# Reading a minibinder interface on a bacterial SET domain protein

The surface this binder covers is a patch of aromatic and aliphatic side chains with acidic residues on either side. It belongs to a bacterial SET domain-containing protein, and the sequence here may be just one domain of it.

Target sequence: MPFIEQVSVKKSPLHGKGIFSNLLIPADTLILVIKGEYIDGAECERRENEEDNVYIFWNGEDSYIDTNNSDKIKFINHDCKPNCYVDNDDEDNLCLYAIRDIIEDEELTIDYGYDEIYENCNCSSCSNQ

The binder has 88 residues and meets the target through three helices and the loop leading into helix 3.

Starting binder sequence: GLKPATEADKARLKELFRQLRAAIRDLYAAMRAGKKKEILALKIEIESLMAQIKSLLSRVKFNVKLSPSFGLLMKEANKLVDYVKKNQ

Structure prediction before any mutation:
Amino acid sequence: MPFIEQVSVKKSPLHGKGIFSNLLIPADTLILVIKGEYIDGAECERRENEEDNVYIFWNGEDSYIDTNNSDKIKFINHDCKPNCYVDNDDEDNLCLYAIRDIIEDEELTIDYGYDEIYENCNCSSCSNQ
Amino acid sequence: GLKPATEADKARLKELFRQLRAAIRDLYAAMRAGKKKEILALKIEIESLMAQIKSLLSRVKFNVKLSPSFGLLMKEANKLVDYVKKNQ
């Protein structure tokens, strides 16, 4: 995919590693397809609980994608005011899209839904309050 | 501030999310089958599970990364509850 080659994994001030843009990425650009092992909820639970896997995306209903073996997408970090979003395309692929123009060297982030589970999130946007 | 999550708190959170995953799966199946009584029962269960998860997380601090699935499931649960309310 052409745009996956235009992002790089680097050390992130947010947490551990992150994904950074190598160039301007226009709003609504398809950046990458989220690839990994498709599993059900029972296997997702087993991996999260027994293997401490923190790289699993919900993919609708009882479908999940384990990205632990991915080169890039596993490193995407959370922000409550993100510049990327995740959605399914017409073929039920889970895809990463730009919300707005993402400038060169800007970190890509998505909303993990932490505002639905944490009262006080520690992401960049919440830490500036 | 909030006290650190104990092992019991971690186990409780995992169990609540296990139940939430199953309830969401079952709600989708009930909606496809048109089982109105089951749809309403599952909406109530999901609301209770979300409230229990939020209550637990309001009392303790989890200092570890959670996979994206956790927050995404909570967002979906909210959407499904709203959808069922609008179609009652």
């Amino acid at each position: 995919m052409p745009f996956i080659e235009q992002v790089s994994v680097k050390k992130s001030p947010l947490h551990g590693k992150g994904i950074f843009s190598n160039l301007l990425i226009p709003a609504d650009t398809l950046i990458l397809v989220i690839k990994g092992e498709y599993i059900d909820g029972a296997e997702c639970e087993r991996r999260e609980n027994e293997e401490d896997n923190v790289y699993i995306f919900w993919n609708g209903e009882d479908s999940y994608i384990d990205t632990n073996n991915s080169d890039k997408i596993k490193f995407i970090n959370h922000d409550c005011k993100p510049n990327c979003y995740v959605d399914n395309d017409d073929e039920d692929n889970l895809c990463l899209y730009a919300i707005r123009d993402i400038i060169e060297d800007e970190e890509l982030t998505i909303d993990y839904g932490y505002d639905e589970i944490y009262e006080n999130c520690n992401c960049s946007s919440c830490s500036n309050q | 501030g909030l006290k650190p999550a104990t092992e019991a708190d971690k186990a409780r959170l995992k169990e609540l999310f296990r139940q939430l995953r199953a309830a969401i799966r079952d709600l989708y199946a009930a909606m496809r089958a048109g089982k109105k009584k089951e749809i309403l029962a599952l909406k109530i269960e999901i609301e209770s599970l979300m409230a229990q998860i939020k209550s637990l997380l309001s009392r303790v601090k989890f200092n570890v990364k959670l996979s994206p699935s956790f927050g995404l499931l909570m967002k979906e649960a909210n959407k499904l509850v709203d959808y069922v309310k609008k179609n009652q």

All structures and changes in binding described here are predicted, not measured. Each mutant is made from the best design so far, called the baseline, and compared with it. Changes always refer to binder residues, and they carry forward only when a mutant becomes the new baseline.

## Helices 1 and 3 around the target's W58 and E61

R32Y replaces a helix 1 arginine that forms a salt bridge with the target's E61. With this change, predicted binding gets worse. The tyrosine still lies against E61 and hydrogen-bonds to it, but a neutral hydroxyl is probably a poorer partner for that carboxylate than a positive charge.

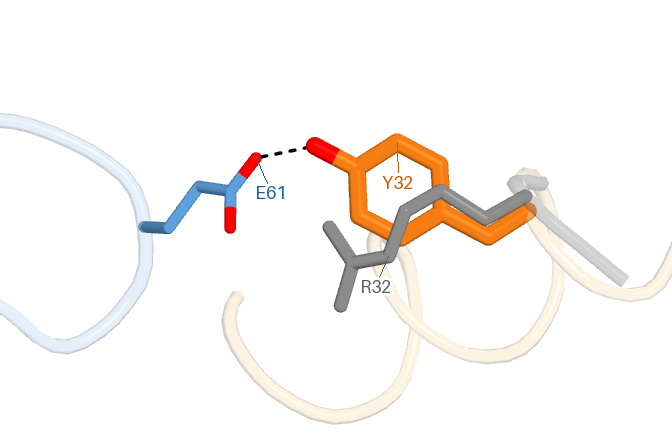
R32Y beside the target's E61, with the old side chain in gray, the new one in orange and the target in blue. Only one of the repeated predictions is pictured each time, with dashes for its possible hydrogen bonds; only those that persist from model to model count as bonds in the text.

L72R changes a helix 3 leucine whose backbone hydrogen-bonds to the backbone of the target's Y112. Against the target, this mutant is predicted to perform worse than the baseline. The backbone bond disappears, and the arginine only grazes the target's W58, V86, L94 and Y112. These largely nonpolar neighbours likely offer little to a charged group.

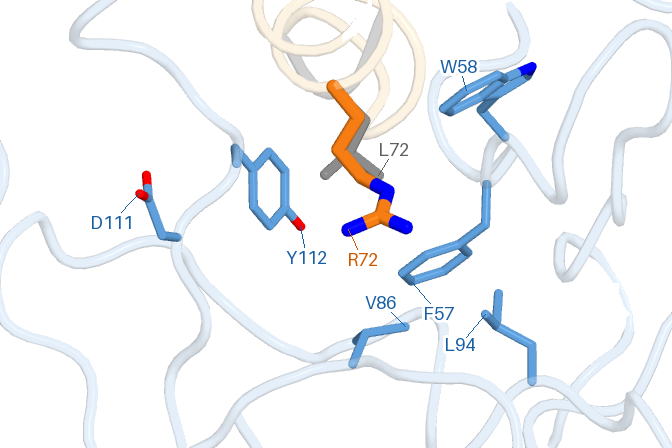
L72R among the target's F57, W58, V86, L94 and Y112.

Y28K/V64F/F70N alters the binder's Y28, which rests on the target's E61; V64, at the fringe of the target's Y118; and F70, which lies against the target's E48. The predicted effect is a severe impairment. The mutant cannot be placed on the target reliably, so there are no new contacts to interpret, and no single change can be blamed.

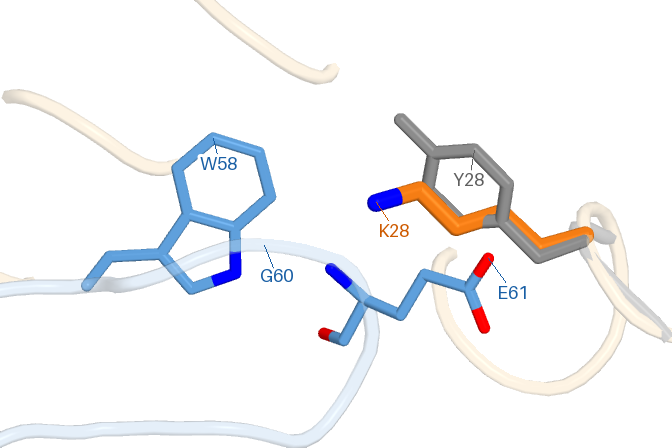
Y28K near the target's W58, G60 and E61, with the mutant laid onto the baseline's pose.

L73E puts an acid in place of a helix 3 leucine that sits against the target's W58 and Y64. This mutant is expected to bind less tightly than the baseline. The glutamate touches both rings and adds a hydrogen bond to Y64, while the binder's S67 loses its bond to the target's E48. The new bond may not repay the cost of drawing a carboxylate out of water onto an already acidic surface.

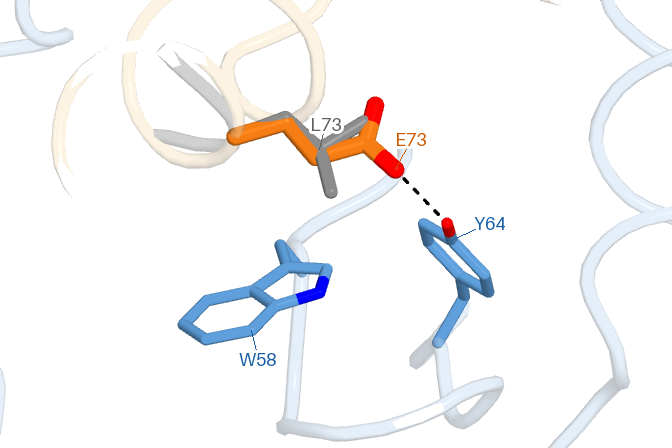
L73E with the target's W58 and Y64.

## The acidic flanks and the start of helix 3

M50R changes a helix 2 methionine that has no lasting contact with the target. It is a predicted gain for binding, and the mutant becomes the baseline. The arginine forms a salt bridge with the target's E116, which gives up its hydrogen bond to the binder's N78. A charge pair from a previously idle position appears to be worth that trade.

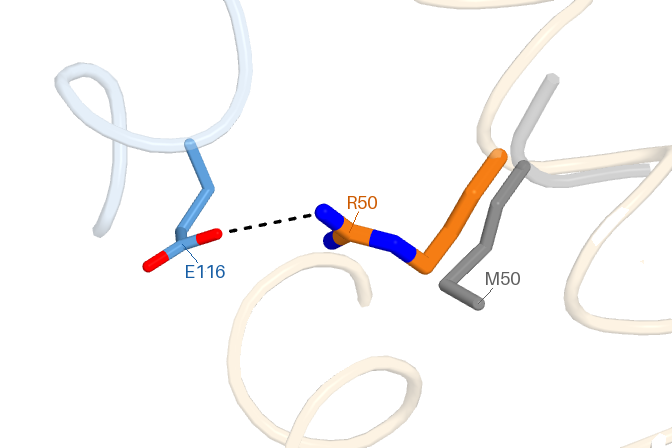
M50R and the target's E116.

R18K exchanges one basic residue for another where helix 1 leans on the target's E45. Here, modelled binding stays about where it was, and the baseline keeps its arginine. Lysine makes the same contact, which suggests that either long, positive side chain can serve.

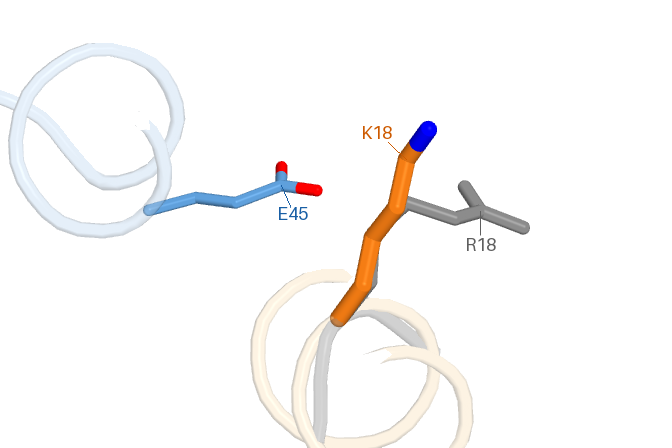
R18K next to the target's E45.

P68M replaces the proline that opens helix 3, nestled among the target's Y55, F57 and Y112. The mutant is predicted to perform on par with the baseline, so proline stays. Methionine touches the same rings and adds a backbone hydrogen bond with the target's V54, which proline, lacking an amide hydrogen, could not donate. However, the binder's L66 and L72 lose backbone bonds to the target's Y114 and Y112, so gains and losses may cancel.

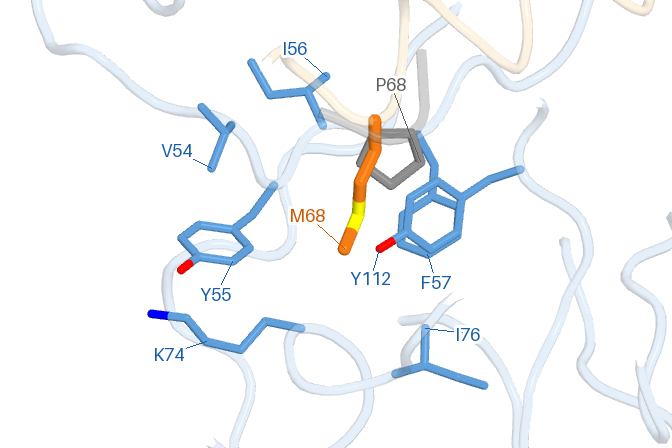
P68M among the target's V54, Y55, F57 and Y112.

R18I/Y28F/K54N changes the helix 1 residues touching the target's E45 and E61, along with a helix 2 lysine that skims the target's E116 and I117. The computed result is a large impairment. The binder's I18 and F28 keep their predecessors' partners, and F28 also reaches the target's W58, while N54 remains marginal and L72 slips off the target's F57. These shifts hardly explain so large a drop, though removing two positive charges near an acidic surface may contribute.

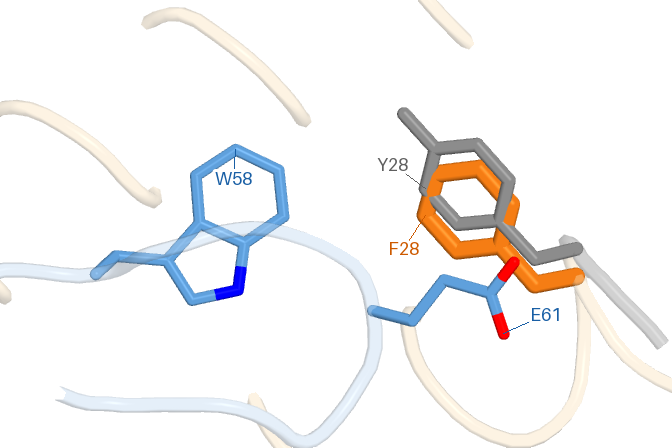
Y28F with the target's W58 and E61.

## The loop and helix 3 beside the target's E48

K14Q/S67E/M74N involves three parts of the binder. K14 touches the target's N49, loop residue S67 hydrogen-bonds to the target's E48 and touches its V54, and M74 rests on the target's E116. The mutant is predicted to bind far less tightly than the baseline. Q14 and N74 find hydrogen bonds to the target's backbone, but E67 brings a negative charge close to E48, which also loses its bond to the binder's S69. Repulsion is a plausible cause, although the three changes cannot be separated.

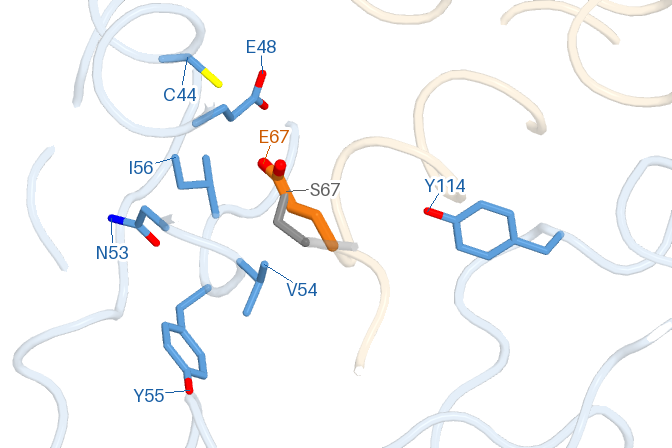
S67E with the target's E48, V54, I56 and Y114.

S67W/S69I/L73V replaces both serines that hydrogen-bond to the target's E48 and shortens the leucine on its W58. The binder's S69 also pairs, backbone to backbone, with the target's I56. Together, these changes are a large predicted loss for binding. All three new side chains touch the target, but both E48 bonds and the I56 pairing vanish. Nonpolar bulk seems a poor substitute for this close polar fit, though L73V may share the blame.

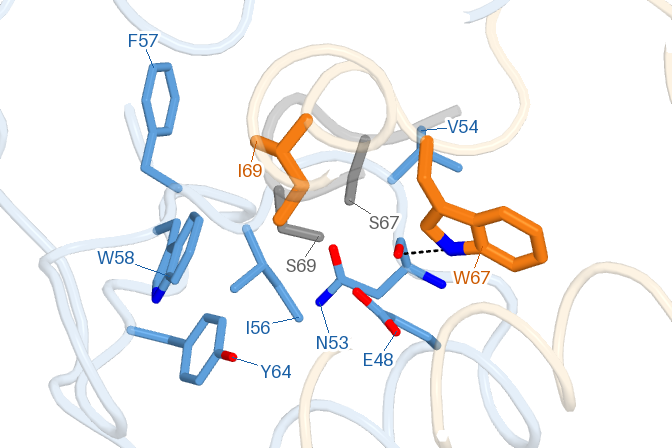
S69I and S67W near the target's E48, V54, I56, W58 and Y64.

## Helix 2, the loop and the target's E116 to Y118

L57F enlarges a helix 2 leucine that contacts the target's I117. Predicted binding to the target gets better, and L57F joins M50R in the baseline. The phenylalanine keeps the I117 contact and extends to the target's Y118. Its broad ring probably covers more of this nonpolar patch than leucine can.

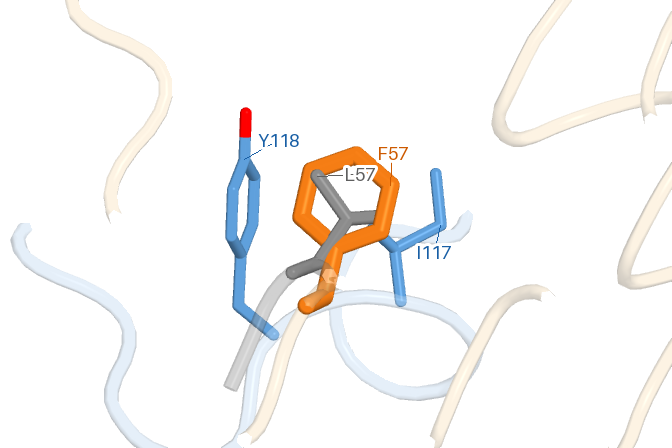
L57F beside the target's I117 and Y118.

I24V/L66F/S69A changes two lightly engaged binder residues, I24 near the target's E61 and L66 near its V54, Y114 and Y118, plus the serine bonded to its E48 and I56. In the prediction, this mutant fares worse than the baseline. V24 stays peripheral and F66 settles against Y118. A69 preserves the I56 backbone bond but has no hydroxyl for E48, which may account for the decline, although S69A is not tested alone.

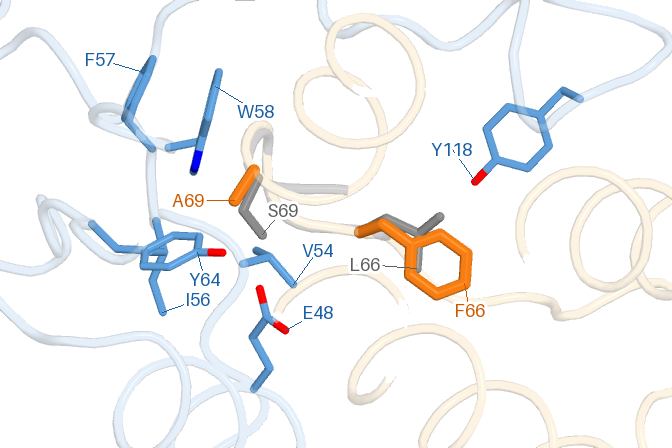
S69A and L66F with the target's E48, I56, Y64 and Y118.

R50K/K65L/P68M alters the arginine paired with the target's E116, a loop lysine on its V54, and the proline against its Y55, F57 and Y112. The modelled effect is a major impairment. K50 has no stable partner, L65 still touches V54, and M68 again bonds to the V54 backbone. Since P68M alone is neutral on an earlier baseline, suspicion falls on the missing salt bridge and the charge removed at binder position 65, though the changes may interact.

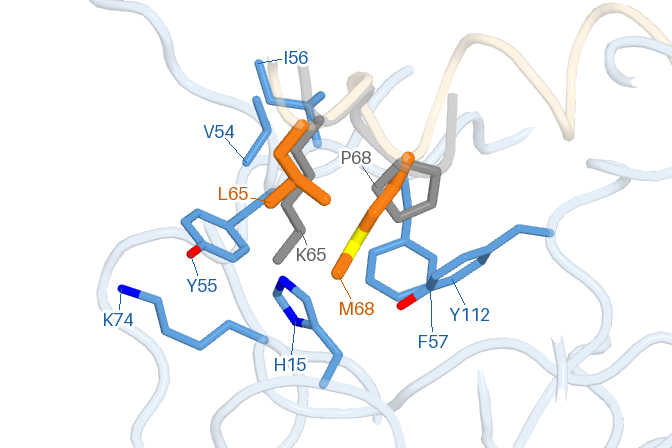
P68M and K65L near the target's V54, Y55, F57 and Y112.

## Along helices 1 and 3

N78K changes a helix 3 asparagine that now only brushes the target's E116. The mutant is expected to bind about as tightly as the baseline, which stays unchanged. Lysine makes fuller contact with E116 but forms no salt bridge, perhaps because the binder's R50 already pairs with that acid.

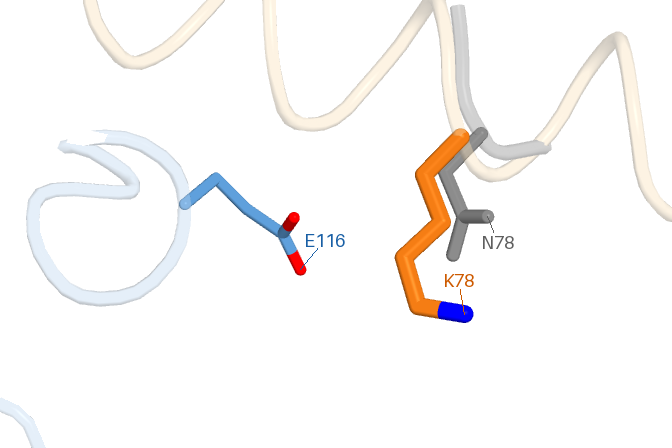
N78K and the target's E116.

R18N shortens the helix 1 side chain lying against the target's E45. It is a predicted loss for binding, even though asparagine keeps that contact and adds a hydrogen bond to E45. Lysine is tolerated here, whereas asparagine and the mutant containing isoleucine fall behind, so positive charge seems to matter more than contact alone.

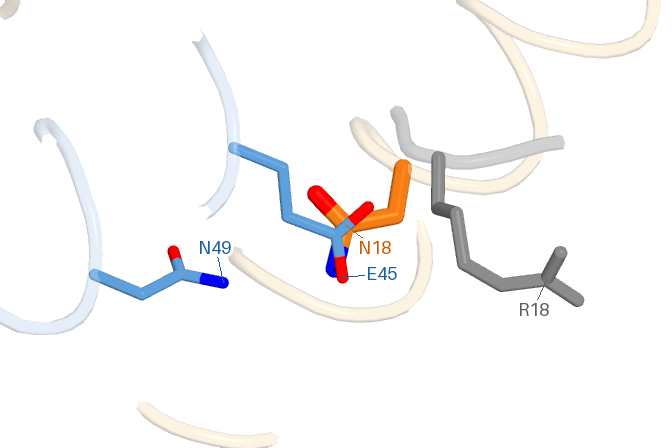
R18N with the target's E45 and N49.

V64G/L72M/N78K combines changes at a loop valine with no persistent target contact, the leucine that touches the target's F57 and bonds to its Y112 backbone, and the asparagine near its E116. With these changes, predicted binding gets better, and all three enter the baseline. M72 keeps the leucine's contacts and also reaches the target's W58, while G64 has no steady partner and K78 only skims E116. A flexible, nonpolar methionine fitting against two rings is an appealing explanation, especially as N78K alone is neutral. Still, glycine may help by loosening the loop, and no mutant separates these effects.

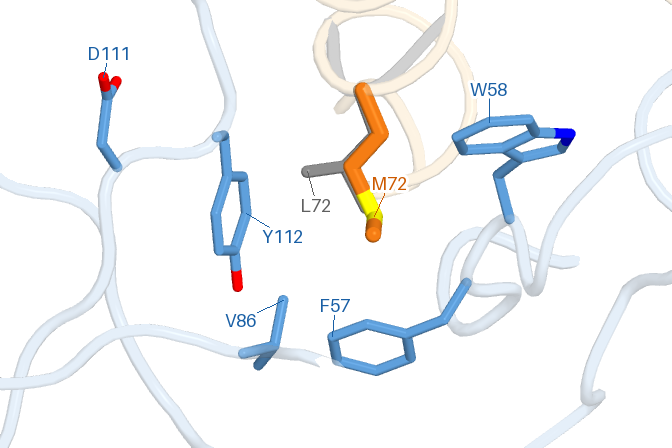
L72M among the target's F57, W58, V86 and Y112.

## The whole interface

The best design overall carries M50R/L57F/V64G/L72M/N78K. It is predicted to bind far better than the starting design, and its interface is modelled with confidence.

Final binder sequence: GLKPATEADKARLKELFRQLRAAIRDLYAAMRAGKKKEILALKIEIESLRAQIKSLFSRVKFNGKLSPSFGMLMKEAKKLVDYVKKNQ

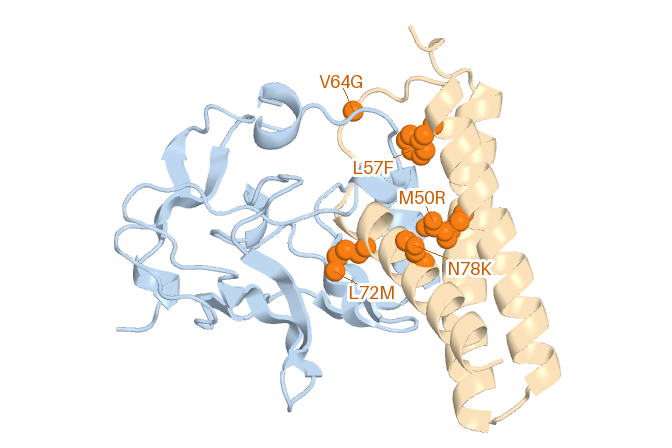
The final complex, with the target in pale blue, the binder in pale orange and the side chains that differ from the start as orange spheres.

At the centre of this interface, the predictions favor small polar residues next to nonpolar ones. Serines at binder positions 67 and 69 hydrogen-bond to the target's E48, and the backbones at 69 and 72 pair with its I56 and Y112. The target's aromatic patch suits proline or methionine at binder position 68, methionine or leucine at 72, and leucine at 73. Its I117 and Y118 favor phenylalanine at binder position 57.

On the acidic flanks, the predictions favor long, positive side chains: arginine at binder positions 32 and 50 for the target's E61 and E116, and arginine or lysine at 18 for its E45. They argue against arginine at 72, glutamate at 73, and trading the charge at 18 or 32 for a neutral hydrogen bond. More tentatively, because the evidence comes from combined changes, they favor keeping the binder's Y28, K54, K65 and F70, and avoiding an acid at 67 or bulky residues in place of the two serines.